# A minibinder interface on a WhiB family regulator

A tryptophan sits where a short loop runs into a helix on the target, a WhiB family transcriptional regulator from Streptosporangium. Arginines, aspartates and serines surround it, so that the site presents a large aromatic ring in a mostly polar setting. A 69-residue minibinder meets this surface with its second and third helices.

Target sequence: MKGIERAACRKVDSECFFPISYGAHIPEVIEAKKICGDCPILQACLAYALENGETEGIWGGLVPDERRAILLRQTTPSAAPKSDALELRQVLDGHRQRLDWTWHQVAQALDVSDAVLSKLSGGRRMHPDAMERAWAWAAEQDQTAGAPA

Starting binder sequence: SPAVEDLRSRQSAVEKAIAIGDAELAKKLFYEFDNKIFEYDDEEVPPVDFADFVKAANELMAAIKELQQ

A model of the two together, with the target as the first chain:
């Protein structure tokens, strides 16, 4: 898992990520979710847990039942949640075509790899910093597109 | 794979539009090609082929821009 050394949970006591109980009000669960919320590799951590079928612990800020709910939605197309990743891709595509750019040039503008950017088409979010940069970039393009030259 | 064959067909269509000098058709087909490259997953399009198609897309965009000048 790329970037594991930057994980917020590696900088604290890891026992709170494997509590005896996963109730939303349990202090260990609350603290673990707070730490994961600040993690620079949140999405990579969650993706790893989903791909490897982790049934215990808090991964990517989600308890086992929450991860199970995601897996069920992914296997039920009619119940799949609309992803902000798909919305972001559509917004980026509009600007890409207006600029006469390739997706590779969009990836470079966002400082992400082509492989990371391609996740959006499958409804998978990029890591939080990349998602934030992409929305910020899109907003800048809206201002530039409307600005007198 | 069917995804790789699809992308090769789309690449060829863009190349043909460029060859006949139809920049508007080439650009329309190009955007569809470039979009599909980034829609398939790594089970459908292996990483080596993905990288090759990305490179091809960059070259085709450059060619289309020259055609428009």
């Amino acid at each position: 898992m790329k970037g594991i050394e930057r994980a917020a949970c590696r900088k604290v006591d890891s026992e709170c990520f494997f509590p005896i109980s996963y109730g939303a009000h349990i202090p260990e669960v609350i603290e673990a979710k707070k730490i994961c919320g600040d993690c620079p590799i949140l999405q990579a951590c969650l993706a790893y847990a989903l791909e490897n079928g982790e049934t215990e612990g808090i991964w990517g800020g989600l308890v086992p039942d929450e991860r199970r709910a995601i897996l069920l939605r992914q296997t039920t197309p009619s119940a799949a949640p609309k992803s902000d990743a798909l919305e972001l891709r559509q917004v980026l595509d509009g600007h890409r075509q207006r600029l006469d750019w390739t997706w590779h040039q969009v990836a470079q503008a966002l400082d992400v790899s082509d492989a990371v950017l391609s996740k959006l088409s499958g409804g998978r979010r990029m890591h939080p910093d990349a998602m934030e940069r992409a929305w910020a970039w899109a907003a800048e393009q809206d201002q530039t597109a409307g600005a007198p030259a | 794979s069917p995804a790789v064959e699809d992308l090769r067909s789309r690449q060829s269509a863009v190349e043909k539009a460029i060859a006949i000098g139809d920049a508007e058709l080439a650009k329309k087909l190009f955007y569809e090609f470039d979009n599909k490259i980034f829609e398939y997953d790594d089970e459908e399009v292996p990483p080596v082929d993905f990288a090759d198609f990305v490179k091809a897309a960059n070259e085709l965009m450059a060619a289309i821009k020259e055609l428009q000048q």

All structures here are modelled, and every effect on binding is a prediction drawn from them, not a measurement. Each round applies substitutions to the reference, the best design so far, which at first is the starting binder.

## Helix 2 and its neighbours on helix 3

Round 1 changes binder Glu39 to Tyr, replacing a helix 2 residue that forms a salt bridge with target Arg89. Predicted binding deteriorates, and the reference is kept. The tyrosine hydrogen bonds to target Ser121 through its backbone, which probably does not compensate for the lost charge pair.

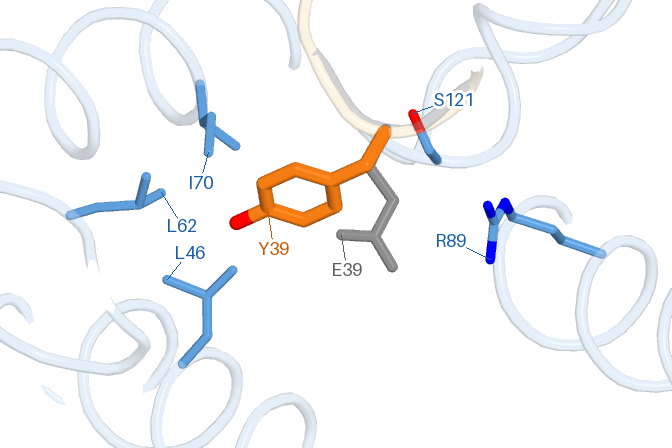
Glu39 to Tyr near target Arg89 and Ser121, with the old binder overlaid on the new pose, the old side chain gray, the new one orange and target residues blue. Each close-up shows one of several predicted models, with close polar atoms joined by dashes; the description keeps to bonds found in a majority of the models.

Round 2 combines Asn35 to Glu, Phe38 to Leu and Glu39 to Leu on helix 2. In the reference, Asn35 hydrogen bonds to target Arg96 and Trp103, Phe38 rests against target Trp103, Asp114 and Ser118, and Glu39 pairs with Arg89. Incorporating the set is expected to reduce affinity sharply, and it is discarded. Glu35 takes over the bridge to Arg89 but lies near the like charge of target Asp93. Leu38 keeps its packing partners and adds target Leu117, but loses a backbone hydrogen bond to Ser121, which Leu39 now contacts. Repulsion and the missing ring may both contribute.

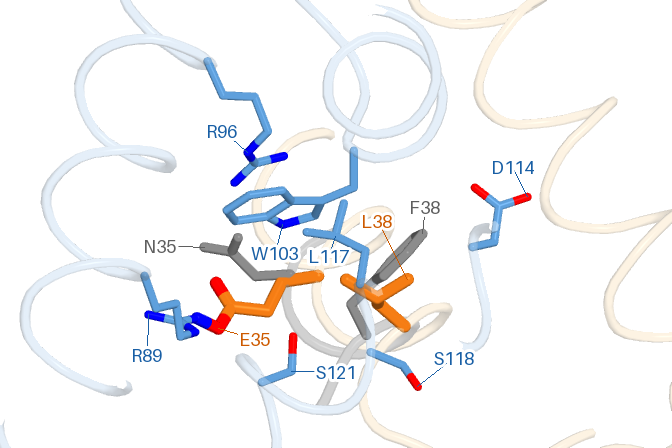
Phe38 to Leu and Asn35 to Glu, with target Arg89, Arg96, Trp103, Asp114 and Ser118.

Round 3 changes binder Phe30 to Met, Tyr31 to Leu and Phe50 to Leu. Phe30 lies against target Thr102, and Phe50, on helix 3, against Asp114. Tyr31 covers target Arg96 and Gln97 while hydrogen bonding to Asp100 and the Gln97 backbone. The variant is predicted to perform far worse than the reference and is dropped. Met30 and Leu31 only graze the target, and Leu50 makes no lasting contact, suggesting that these side chains cannot fill the space the rings occupy.

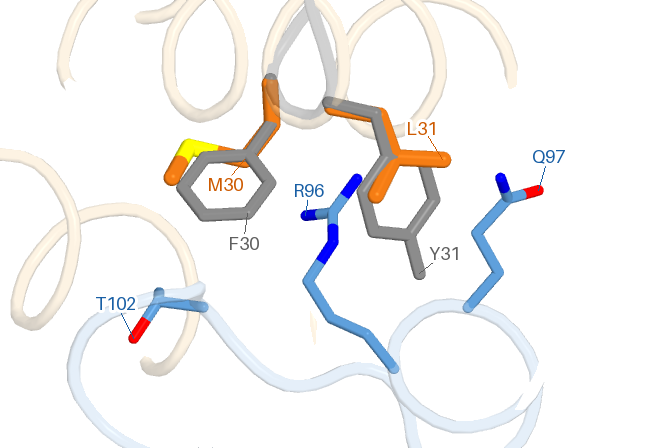
Tyr31 to Leu and Phe30 to Met near target Arg96, Gln97 and Thr102, with the old binder overlaid on the new pose.

## Helix 3 along the target loop

Round 4 changes binder Asn58 to His. The asparagine hydrogen bonds to target Thr102 and leans on His104. Computed affinity moves downward, so Asn58 stays. The histidine makes only glancing contact with either partner, probably because its bulkier ring cannot reproduce the hydrogen bond geometry.

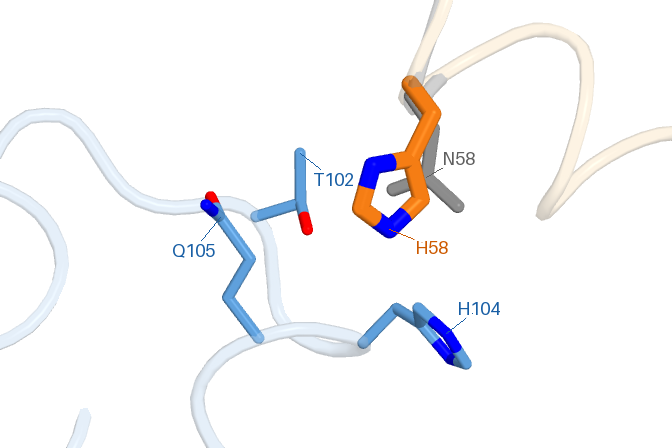
Asn58 to His, with target Thr102, His104 and Gln105.

Round 5 changes binder Lys65 to Tyr, where the lysine lies along target Asp100 and hydrogen bonds to its backbone. The modelled interaction is weakened, and the lysine is retained. Tyr65 finds no stable partner. Elsewhere, binder Asn35 gains a hydrogen bond to target Arg89, but Glu39 loses its salt bridge and Tyr31 its bond to Gln97. A flexible, positive side chain seems better suited to this acidic part of the loop.

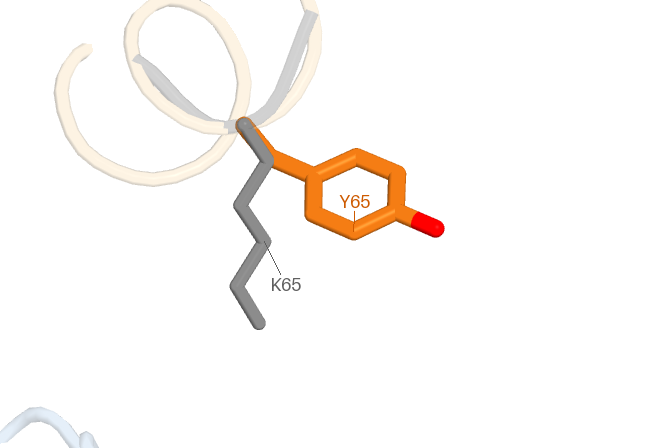
Lys65 to Tyr, with the old binder overlaid on the new pose and no target residue near enough to draw.

## Around target Arg96, Asp100 and Trp103

Round 6 changes binder Asn35 to Gln, lengthening the amide that bonds to target Arg96 and Trp103. Predicted binding drops, and the reference stands. Gln35 merely brushes these residues, while binder Tyr31 loses its hold on target Gln97, and binder Met61 on Asp100. The added methylene probably carries the amide out of bonding position.

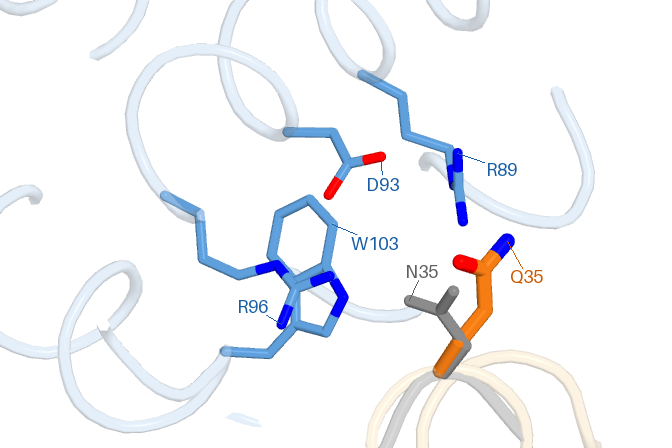
Asn35 to Gln near target Arg89, Asp93, Arg96 and Trp103, with the old binder overlaid on the new pose.

Round 7 combines Asn35 to Thr, Glu39 to Gln and Phe50 to Gln, altering the binder's partners for Arg96 and Trp103, for Arg89 and for Asp114, respectively. Modelled binding deteriorates, and none is kept. Gln50 stays on Asp114 and adds hydrogen bonds to target Ser118 and the Ala115 backbone. However, Thr35 and Gln39 hardly reach the target, and binder Asn58 loses its bond to Thr102. These losses appear to outweigh the gains.

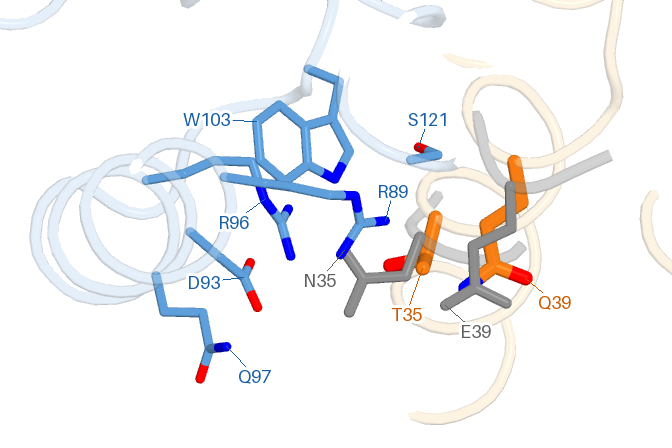
Asn35 to Thr and Glu39 to Gln, with target Arg89, Arg96, Trp103 and Ser121.

Round 8 changes binder Phe30 to Trp, enlarging the ring on target Thr102. The substitution is predicted to reduce affinity greatly and is set aside. Trp30 still meets Thr102, although the distant Glu39 salt bridge disappears. The indole may be too bulky, but the contacts do not explain so large an effect.

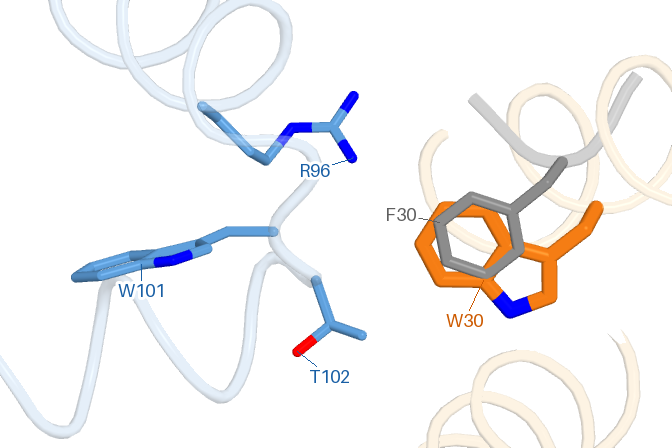
Phe30 to Trp, with target Arg96, Trp101 and Thr102.

Round 9 changes binder Asp34 to Glu. This helix 2 aspartate forms a salt bridge with target Arg96, fits against Thr102 and Trp103, and hydrogen bonds to the Trp103 backbone. In the prediction, the variant performs far worse than the reference, which is retained. No reliable bound arrangement emerges, so new contacts cannot be assigned. Since the charge is unchanged, the likely cause is a carboxylate placed too far out.

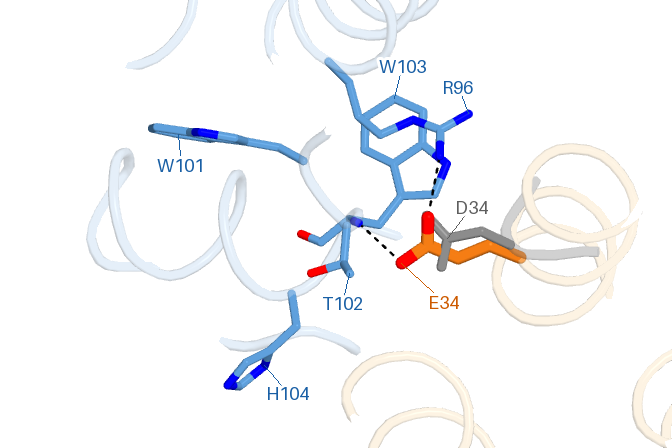
Asp34 to Glu, with target Arg96, Thr102 and Trp103.

Round 10 changes binder Lys27 to Tyr, at the helix 2 position that forms a salt bridge with target Asp100. Predicted affinity moves downward, and Lys27 stays. The tyrosine only skims Asp100, and the binder also loses the Glu39 bridge and the contact of Met61 with Asp100. Removal of the positive charge is a plausible cause.

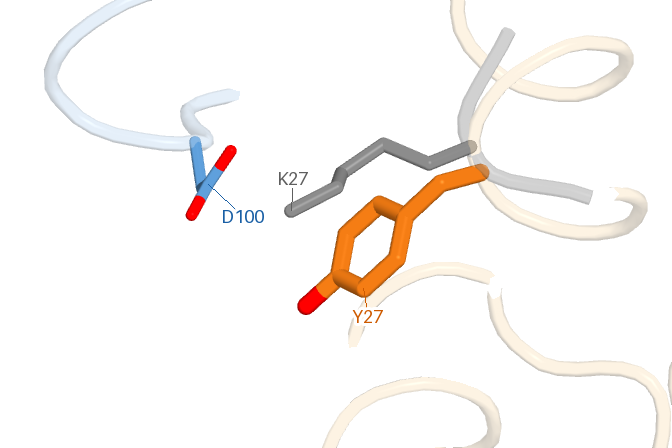
Lys27 to Tyr, with target Asp100.

Round 11 changes binder Asp34 to Ser, again at the residue joining target Arg96 and the Trp103 backbone. The computed interaction is greatly weakened, and the variant is discarded. It cannot be placed on the target with confidence. Together with round 9, this suggests that the position needs both the charge and the length of aspartate.

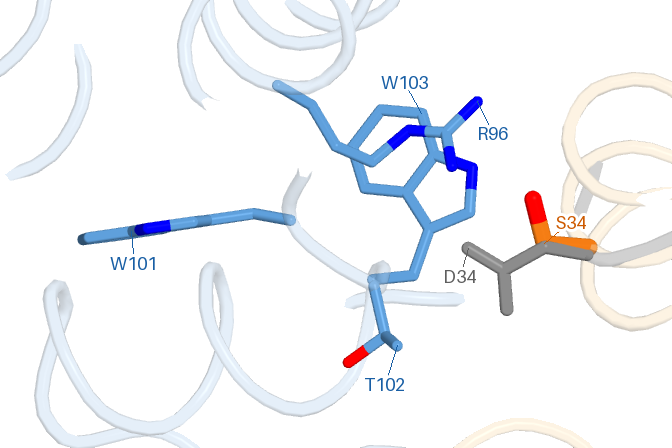
Asp34 to Ser near target Arg96, Thr102 and Trp103, with the variant overlaid on the reference pose.

Round 12 combines binder Asp34 to Glu, Phe50 to Leu and Asn58 to Gln. The original residues engage the target around Arg96 and Trp103, at Asp114, and at Thr102 and His104, respectively. Predicted binding drops steeply, leaving the reference in place. The bound geometry is again uncertain. Glu34 alone has a similar effect, so little can be inferred about the other substitutions.

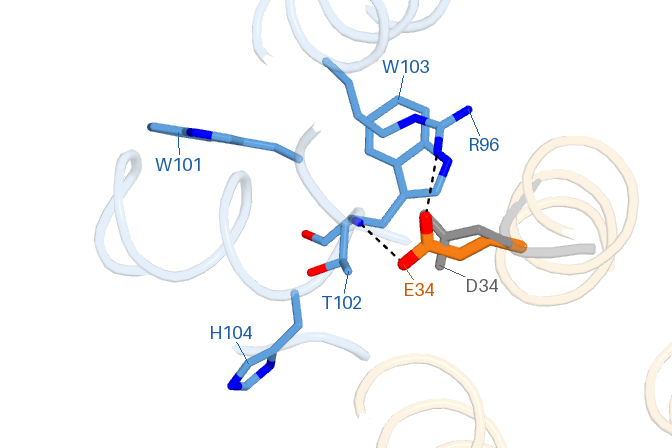
Asp34 to Glu in the combined variant, with target Arg96, Thr102, Trp103 and His104.

Round 13 changes binder Lys27 to Trp, opposite its salt bridge partner, target Asp100. Computed binding deteriorates, and the substitution is not kept. Trp27 has no persistent contact with the target, and both the Glu39 bridge and the bond from binder Tyr31 to Gln97 are lost. As in round 10, an aromatic ring seems a poor exchange for the charge.

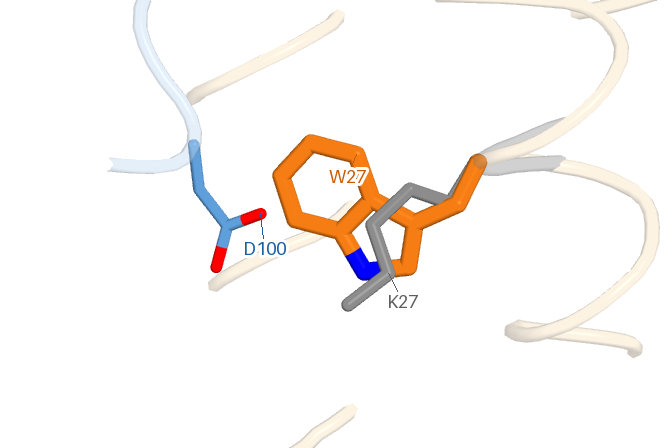
Lys27 to Trp near target Asp100, with the old binder overlaid on the new pose.

## The aromatic positions of helix 2

Round 14 changes binder Tyr31 to Lys, replacing the residue that covers target Arg96 and Gln97 and bonds to Asp100 and the Gln97 backbone. Incorporating lysine is expected to reduce affinity, so the reference holds. Lys31 forms a salt bridge with Asp100 but gives up the packing, and the Glu39 bridge is lost as well. The ring appears to be worth more here than a new charge pair.

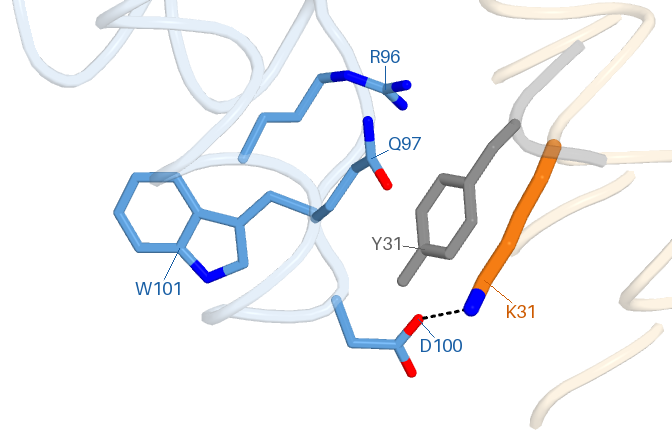
Tyr31 to Lys, with target Arg96, Gln97 and Asp100.

Round 15 changes binder Tyr31 to Phe, removing the hydroxyl from the same residue beside target Gln97 and Asp100. The variant is predicted to perform better than the reference and replaces it. Phe31 keeps the packing against Arg96 and Gln97 without the hydrogen bonds. The contacts alone do not explain the gain; perhaps those bonds fail to repay the cost of stripping water from the hydroxyl.

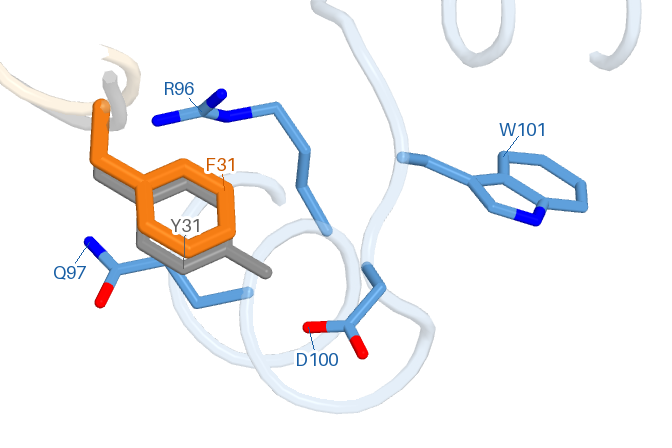
Tyr31 to Phe, with target Arg96, Gln97 and Asp100.

Round 16 changes binder Phe38 to Tyr. The phenylalanine sits against target Trp103, Asp114 and Ser118, with its backbone bonded to Ser121. Modelled affinity moves upward, and the reference now carries both Phe31 and Tyr38. The tyrosine preserves these contacts and adds hydrogen bonds to target Asp114 and the His104 backbone. Its hydroxyl probably helps because polar partners are already within reach of the ring's tip.

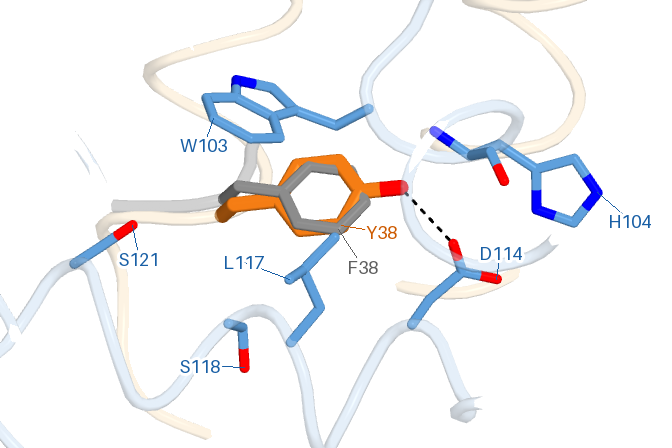
Phe38 to Tyr, with target Trp103, His104, Asp114, Ser118 and Ser121.

## Around target His104 and Asp114

Round 17 combines binder Tyr38 to Leu, Phe50 to Lys and Met61 to His. Tyr38 bonds to target His104 and Asp114, Phe50 rests on Asp114, and Met61, on helix 3, lies across Asp100 and Thr102. The predicted interaction is much weakened, and the set is dropped. Leu38 still meets Trp103 but loses the hydroxyl's bonds. Lys50 trades its packing for a hydrogen bond to target Ser118, and His61 bonds to the Asp100 backbone. The new polar contacts apparently cannot replace what the aromatic residues supply.

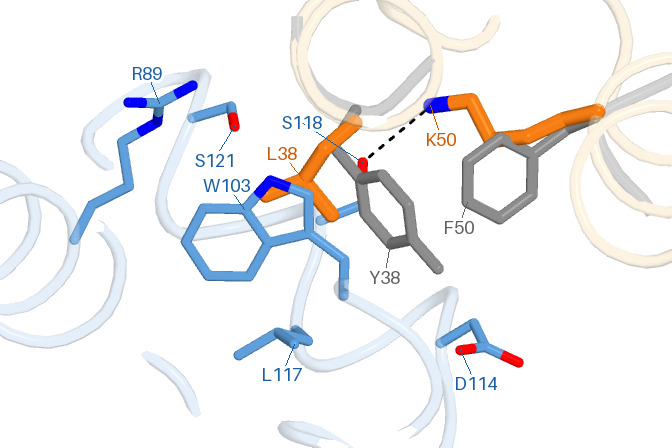
Tyr38 to Leu and Phe50 to Lys near target Trp103, Asp114, Leu117 and Ser118, with the old binder overlaid on the new pose.

Round 18 combines binder Asn35 to Val, Tyr38 to Ser and Asn58 to Gln. The original side chains hydrogen bond to target Arg96 and Trp103, to His104 and Asp114, and to Thr102, respectively. Computed binding drops sharply, and the reference is unchanged. The modelled complex is too uncertain to interpret, although disturbing so much of the polar network while removing a ring could account for the result.

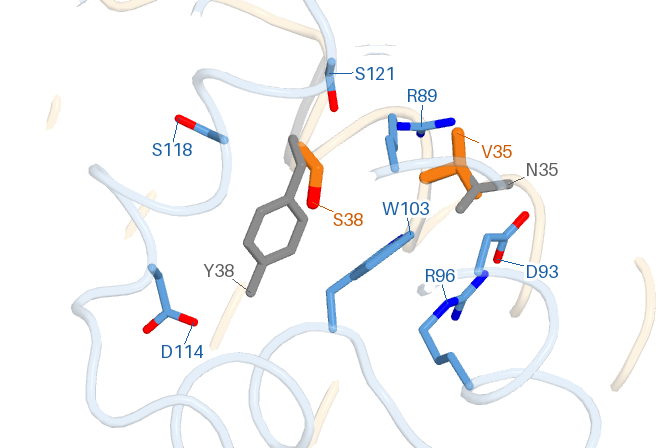
Tyr38 to Ser and Asn35 to Val near target Arg96, Trp103 and Asp114, with the variant overlaid on the reference pose.

Round 19 combines binder Ser9 to Ile, Val54 to Ile and Asn58 to Asp. Ser9, on helix 1, has no regular contact with the target. On helix 3, Val54 touches target His104 and Asp114, while Asn58 bonds to Thr102 and leans on His104. Predicted binding improves, and all three substitutions are carried forward. Ile54 and Asp58 keep the same partners, and Ile9 remains outside the interface. Ile54 may fill its space more fully, and Asp58 may accept a stronger hydrogen bond with the same reach, but no individual contribution is isolated.

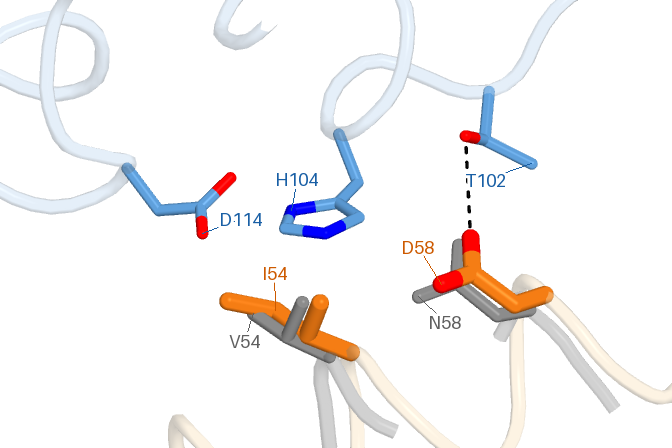
Asn58 to Asp and Val54 to Ile, with target Thr102, His104 and Asp114.

## The interface as a whole

The best design carries Ser9 to Ile, Tyr31 to Phe, Phe38 to Tyr, Val54 to Ile and Asn58 to Asp. It is predicted to bind far better than the starting binder, and its interface is modelled with confidence.

Final binder sequence: SPAVEDLRIRQSAVEKAIAIGDAELAKKLFFEFDNKIYEYDDEEVPPVDFADFIKAADELMAAIKELQQ

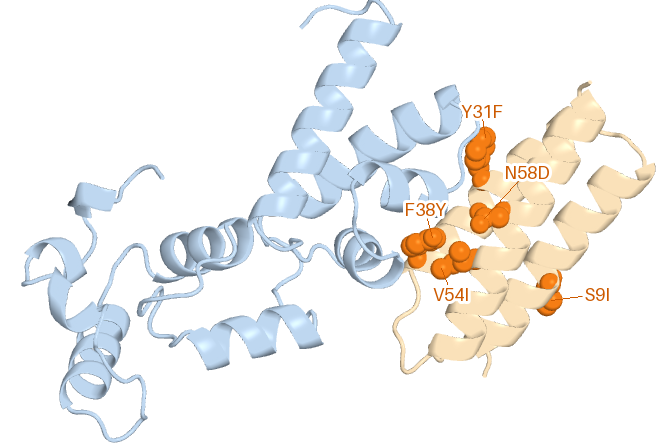
The whole final complex, with the target pale blue, the binder pale orange and side chains that differ from the start as orange spheres.

The predictions favor a binder centred on Asp34, whose short acidic side chain engages target Arg96 and the Trp103 backbone, with Asn35 bonding alongside it. They favor aromatic rings nearby: phenylalanine at binder position 30 against Thr102, phenylalanine at 31 against Arg96 and Gln97, and tyrosine at 38, where it lies on Trp103 and bonds to His104 and Asp114. At the edges they favor complementary charges, with binder Lys27 and Lys65 near target Asp100 and binder Glu39 opposite target Arg89. On helix 3, the preferred design has hydrophobic Phe50, Ile54 and Met61 and a short hydrogen bonding residue at 58, although most of that evidence comes from combined substitutions.

The predictions argue most strongly against lengthening or shortening Asp34 and against enlarging Phe30 to tryptophan. They also disfavor a longer amide at 35, histidine at 58, aromatic residues in place of the edge charges, and removal of the interface rings, even where the replacement gains a salt bridge or hydrogen bond.